# Reshaping a minibinder against a bacterial HicB family protein

The binder covered a mixed surface on a bacterial HicB family protein: a helix bearing acidic and aromatic side chains, the neighbouring strands, and their connecting loops. No assay was performed, so all structures and effects on binding are model predictions.

Target sequence: MNTMEYKEYVAKIEYDPEIKLFCGTVINATPNTFYGASVDELEKELANTIEEYFKFCSEKGLKPKKPEVQSVRS

Starting minibinder, 75 residues: PSEEEKKKIAATEEVIEILKEIEKIAEENRGEPLKILRKTRNKLIRIQLILYFLLGVSPEIIKKIIHEILIIILN

This is the structural model for those sequences.
Amino acid sequence: MNTMEYKEYVAKIEYDPEIKLFCGTVINATPNTFYGASVDELEKELANTIEEYFKFCSEKGLKPKKPEVQSVRS
Amino acid sequence: PSEEEKKKIAATEEVIEILKEIEKIAEENRGEPLKILRKTRNKLIRIQLILYFLLGVSPEIIKKIIHEILIIILN
């Protein structure tokens, strides 16, 4: 339950008690953070974060970083 | 100035403009933290992307910057 995915981008989920929100951090590409009050909100916020990332790359003429699938360790 | 330097100058100017927009939203919606959060979330995402991809700021510094901004605007 401490991770979620969108289009192969994986985010780690933590709780931030100072602002009383859950915090997600993308770990297999750009380290974007996003916030939400519930798991359902976090899933929507992850999708929104990745879509904004795609729009940014298109606007700036950048190529989106491919999400690297975590390989099985040993 | 080189094209690389022009890109970094433009990126810095965009971050400054976005920060001014976030400050204005927080001022206009003082006392309404959820409204501030909804109105600023995409701007906060864009700042992170500019800092990371265009200005080369470390993820650790970006996270601290965003956290400080959130404390300020949601308080």

The binder's second helix lay along the target helix, from E45 to K60, while its third helix reached the strands and loops around target D16, I19, P31 and Y35. Every substitution below was in the binder, and each variant was compared with the parent sequence, the best design up to that point.

## N42R

N42R left predicted affinity about the same. In the second helix, asparagine had hydrogen-bonded to target N48 and packed against E52. Arginine exchanged those contacts for a salt bridge to E52, apparently an even trade, and was not kept.

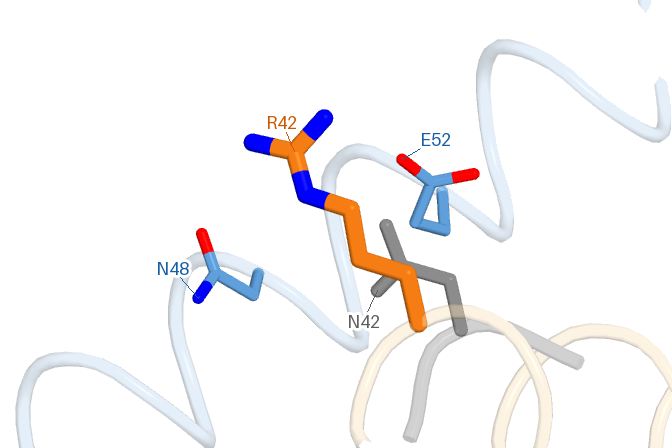
N42R beside target N48 and E52, with the old side chain gray, the new one orange and target residues blue. These views use one predicted model apiece and draw its polar contacts as dashes; some don't hold up in repeat predictions, and the text doesn't count them.

## I50M/I66L/I71A

This variant was predicted to bind much like the parent sequence and was set aside. Methionine covered target F56 as isoleucine had. In the third helix, L66 sat more snugly against target T33 and Y35, while position 71 stayed peripheral. Binder R41 and R46 lost some packing, possibly offsetting any benefit.

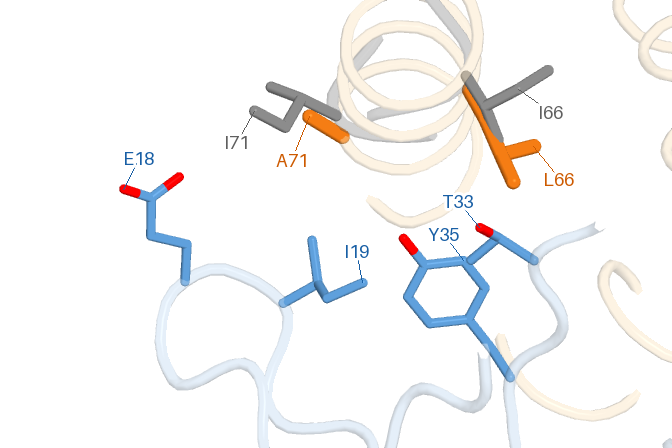
I66L and I71A with target E18, I19, T33 and Y35.

## Q48Y/I66A/L70D

The model saw no real change with Q48Y/I66A/L70D. Tyrosine gave up glutamine's hydrogen bonds to target T33, A66 only grazed that residue, and D70 kept target Y35 but lost I19. New packing elsewhere, including binder I71 against target I19, may have compensated. None was retained.

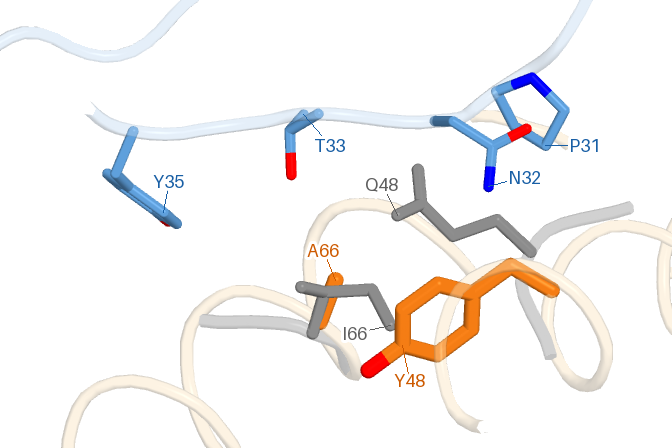
Q48Y and I66A near target P31, N32, T33 and Y35.

## E14Q/R41Y/L49H

Together these were predicted to bind more weakly and were dropped. Binder Q14, in the first helix, lost the salt bridge to target K60. Y41 traded the bridge to target E45 for a hydrogen bond to the Y35 backbone. In mid-interface, H49 added contacts with target N32 and E52, but put a polar ring against Y53 and F56, where leucine had packed.

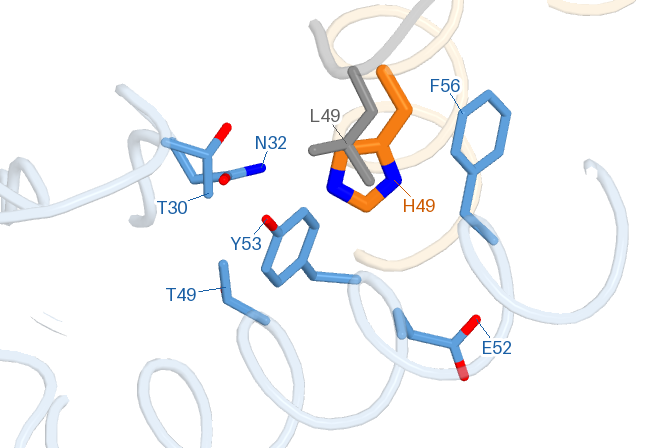
L49H among target T30, N32, T49, E52, Y53 and F56.

## R41Y

Alone, R41Y was neutral in the model and was not kept. Tyrosine packed against target E45 and N48 in place of arginine's salt bridge. The charge thus seemed dispensable, pointing to the other substitutions for the previous predicted loss.

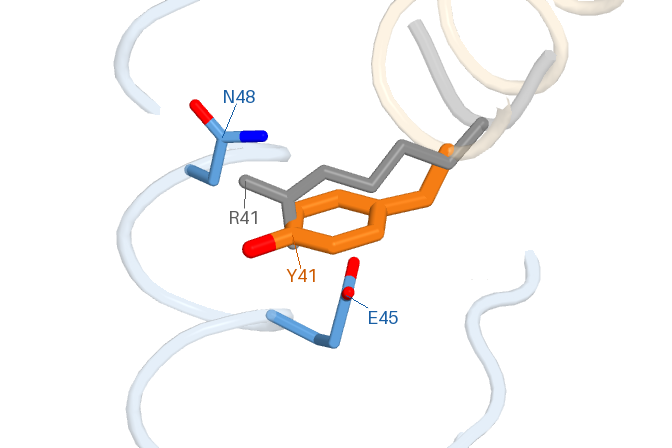
R41Y next to target E45 and N48.

## P59L

P59L made no appreciable difference to predicted binding. At the start of the third helix, leucine rested on target P31 just as proline had, while binder Y52 and F53 slipped off target T30. Proline stayed.

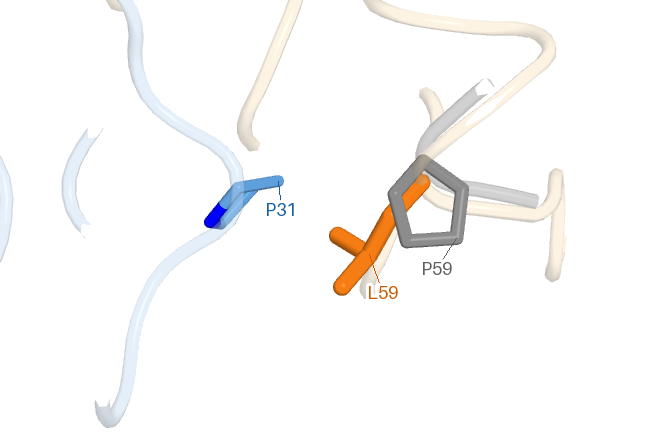
P59L against target P31.

## L49A/H67Y

This pair was expected to reduce affinity and was discarded. Alanine still touched target F56 but no longer reached Y53, probably leaving the aromatic patch underfilled. Y67 kept histidine's hydrogen bond to target D16 and packed on D16 and I19, but lost the bond to E18. Either substitution could have been responsible.

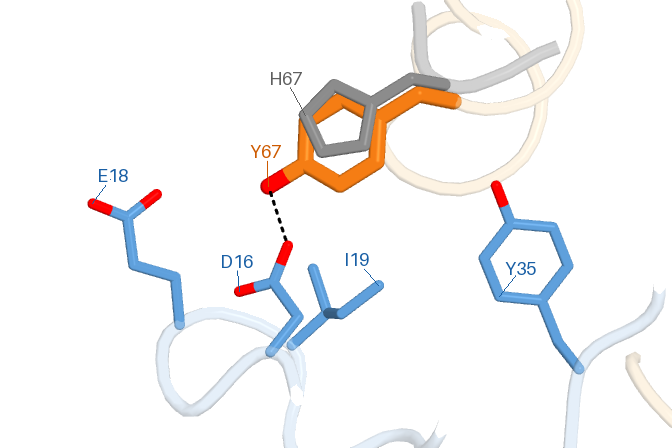
H67Y with target D16, E18, I19 and Y35.

## L49I/L54F

Predicted binding held level with L49I/L54F, and neither was carried forward. Isoleucine preserved leucine's packing on target Y53 and F56. F54 extended beyond target F56 to K60 and L62, but binder F53 lost its hold on F56, so the packing may simply have been redistributed.

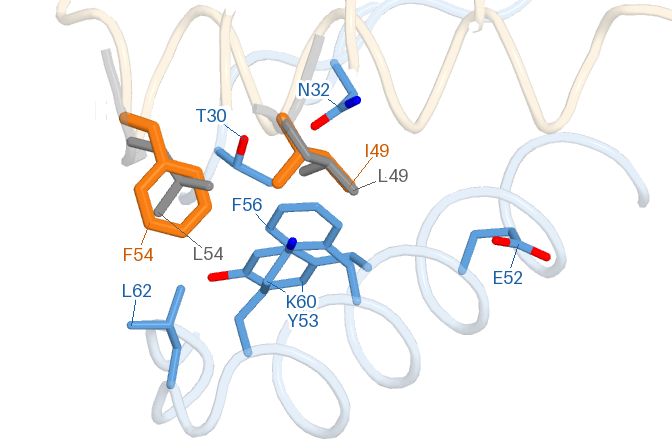
L49I and L54F with target N32, E52, Y53, F56, K60 and L62.

## E14T

E14T had little effect on expected affinity and was not adopted. Threonine made no lasting target contact, so the salt bridge to target K60 appeared to be worth little. That left L49H as the likeliest cause of the predicted loss with E14Q/R41Y/L49H.

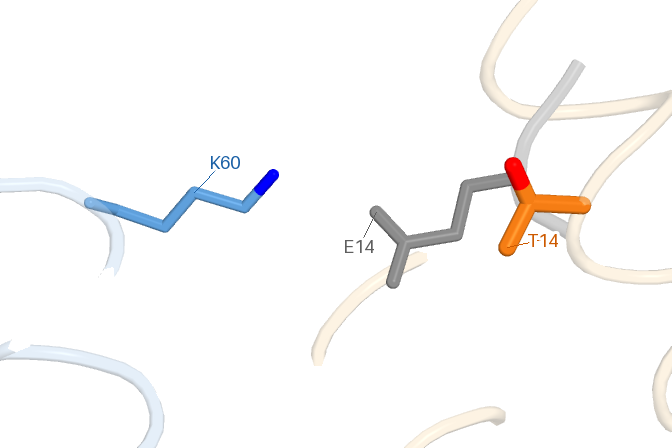
E14T near target K60.

## E14D/R46Y

These were predicted to bind about as well as the parent sequence, which stood. The shorter D14 scarcely reached target K60. Y46 still packed on target F56 and replaced arginine's salt bridge to E59 with a hydrogen bond. It also removed a positive charge near K60, so the effects may have cancelled.

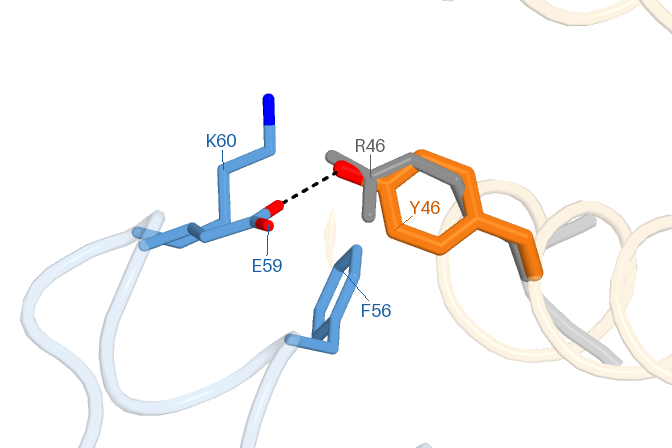
R46Y beside target F56, E59 and K60.

## N42S/I45N/L49F

This variant was predicted to bind more tightly and became the parent sequence. S42 hydrogen-bonded to target E52, giving up asparagine's bond to N48. Where isoleucine had only packed, N45 hydrogen-bonded to target E45, T49 and E52. F49 kept target Y53 and F56 and also reached E52. Binder R41 gained contacts with target Y35 and E41.

The second helix now offered polar groups to the acidic stretch and a ring to the aromatic patch. That match plausibly explains the predicted gain, though no substitution can be credited alone.

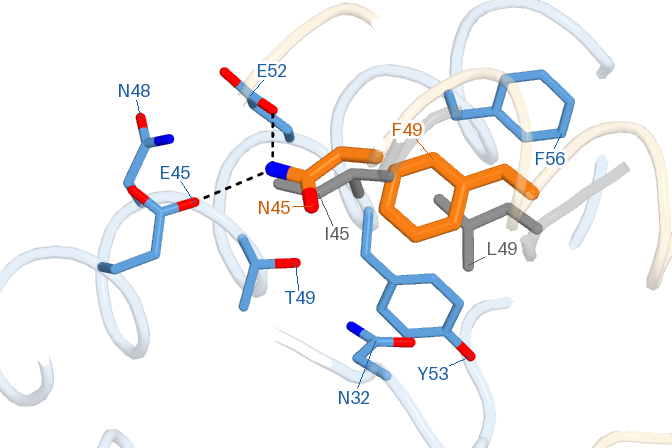
L49F and I45N along target N32, E45, T49, E52, Y53 and F56.

## N45R/K63T

N45R/K63T brought a predicted loss and was rejected. Arginine formed salt bridges with target E45 and E52 and kept the hydrogen bond to T49, which looked favorable. In the third helix, T63 gave up lysine's glancing contacts with target E14, C23 and T25. The contacts did not clearly explain the result.

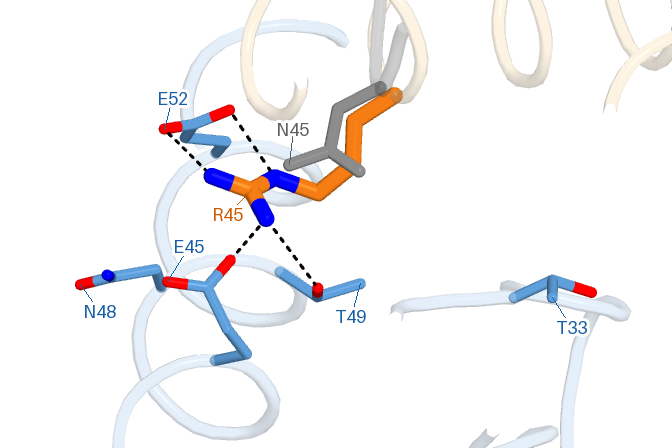
N45R among target T33, E45, N48, T49 and E52.

## F49K/P59F

By the model, this variant was less likely to bind, and it was not kept. K49 hydrogen-bonded to target N32 and retained the ring's packing partners, but placed a charge against Y53 and F56, probably at a cost in lost hydration. F59 spread from target P31 onto T25, N32 and T33, while binder R41 and N45 lost hydrogen bonds.

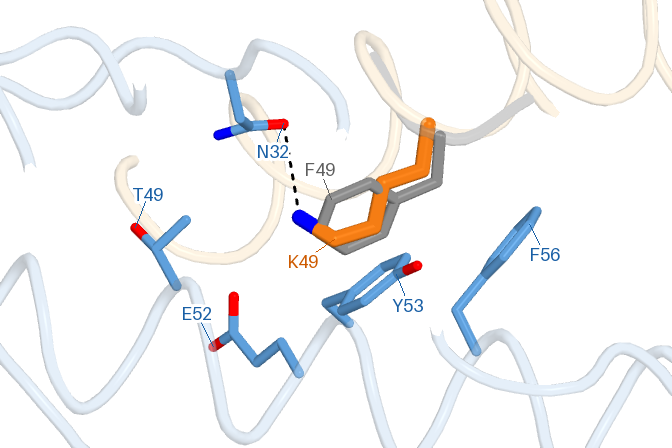
F49K with target N32, T49, E52, Y53 and F56.

## R41L/H67K

R41L/H67K was expected to enhance affinity, and both entered the parent sequence. Leucine surrendered the salt bridges to target E41 and E45 but packed on Y35 and E45, and binder R38 took over the bridge to E41. Histidine had hydrogen-bonded to target D16 and rested on E18. K67 formed salt bridges with both and also packed on I19. A positive charge should suit that acidic turn, although the two substitutions were not separated.

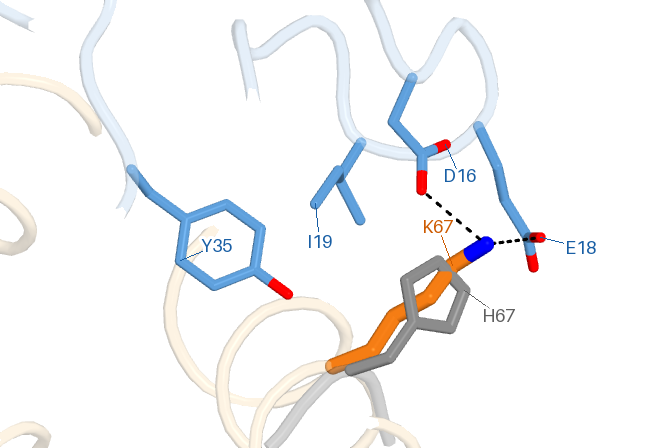
H67K facing target D16, E18, I19 and Y35.

## I66L/K67E/L70K

These produced a large predicted loss and were discarded. L66 and K70 both lost the packing on target Y35, and E67 made no stable contact where lysine had bridged target D16 and E18. Repulsion from those acids was a plausible cause, especially as I66L had been tolerated earlier, but L70K may have contributed.

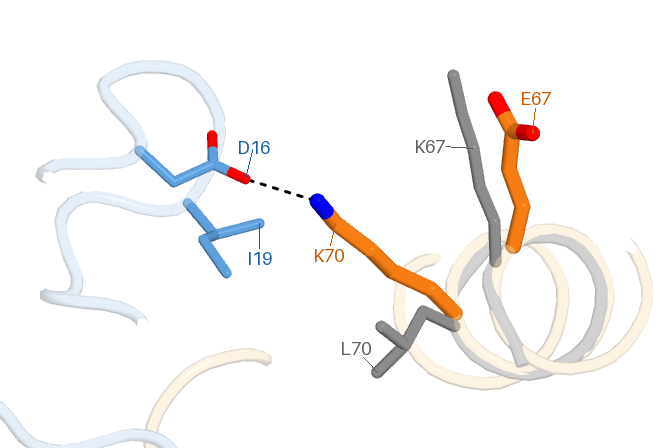
K67E and L70K near target D16 and I19, with the old binder laid onto the new pose.

## Q48N

Q48N was predicted to bind more weakly, so glutamine stayed. The shorter amide kept the hydrogen bond to the target T33 backbone and added one to its side chain, but stopped packing on N32. Reach may have mattered here, though an earlier parent sequence had tolerated Q48Y alongside other substitutions.

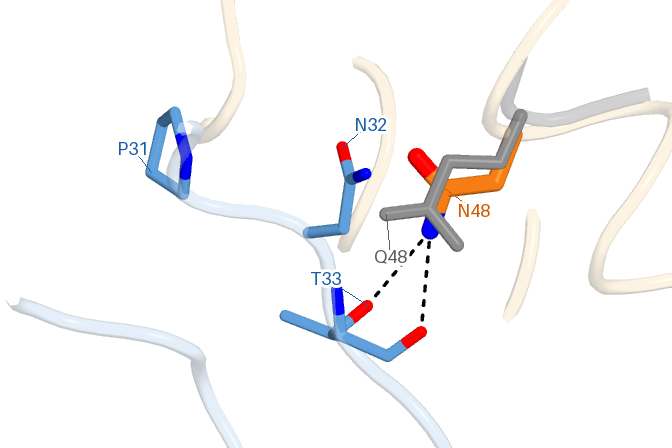
Q48N beside target P31, N32 and T33.

## I66K

I66K gave a predicted gain and was carried forward. Lysine preserved isoleucine's packing on target Y35 and added hydrogen bonds to the backbone and side chain of T33. Its long stem and polar tip apparently served both residues, as a purely hydrophobic side chain could not. Binder Q48, F49 and F53 also picked up contacts.

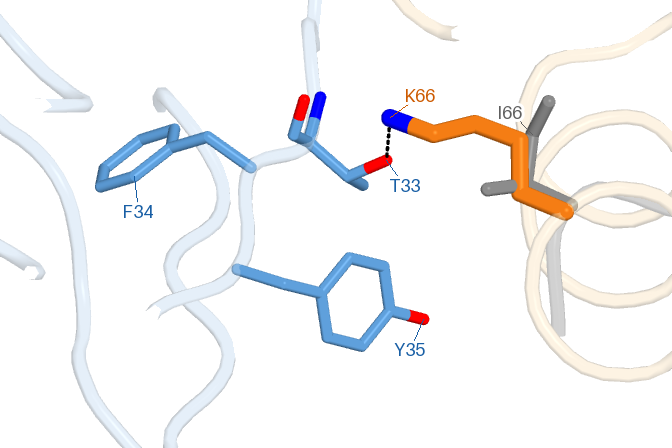
I66K against target T33, F34 and Y35.

## F49E/L74M

This pair was predicted to bind far more weakly and was dropped. Glutamate hydrogen-bonded to target N32, but replaced a ring with a negative charge against Y53 and F56, near the acidic E52. Binder N45 also lost its contacts with target T49. M74 merely packed more closely on target L21, making F49E the more probable cause.

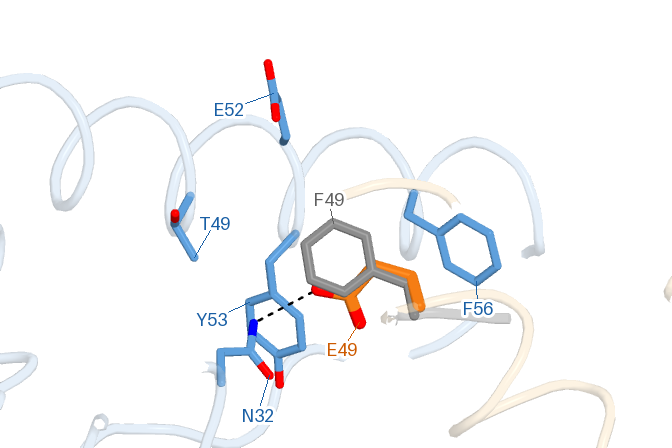
F49E among target N32, T49, E52, Y53 and F56.

## The final design

The best design carried R41L/N42S/I45N/L49F/I66K/H67K. It was predicted to bind far more tightly than the starting design, with a confidently modelled interface.

Final sequence: PSEEEKKKIAATEEVIEILKEIEKIAEENRGEPLKILRKTLSKLNRIQFILYFLLGVSPEIIKKIKKEILIIILN

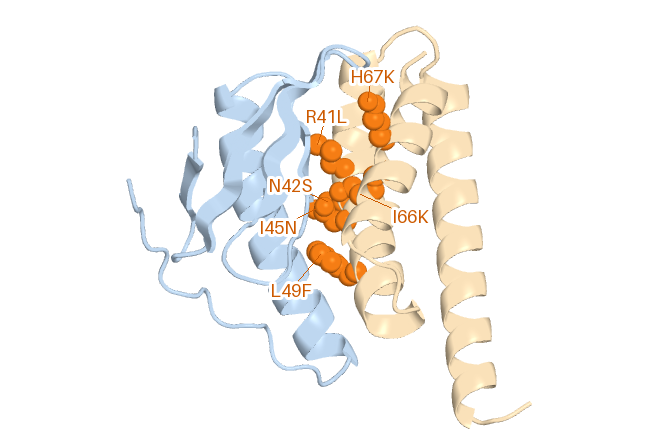
The final complex, with the target pale blue, the binder pale orange and side chains that differ from the start as orange spheres.

## What this target wants

The predictions favored a hydrophobic centre with polar flanks. Binder F49, supported by I50, F53 and L54, covered the patch around target Y53 and F56. Position 49 seemed to need a sizeable nonpolar side chain: every variant with alanine, histidine, lysine or glutamate there showed a predicted loss, although each carried other substitutions.

Along the acidic stretch of the target helix, the model favored compact hydrogen-bonding residues, binder S42 and N45. Variants with arginine at either position gained nothing despite their salt bridges. Binder positions 14, 41 and 46 did not appear to need a charge.

Across the strands, the predictions favored binder Q48 and K66 at target T33, and K67 at target D16 and E18. The things to avoid were a shortened amide at 48, an acid facing that acidic turn, and any charge against the aromatic patch.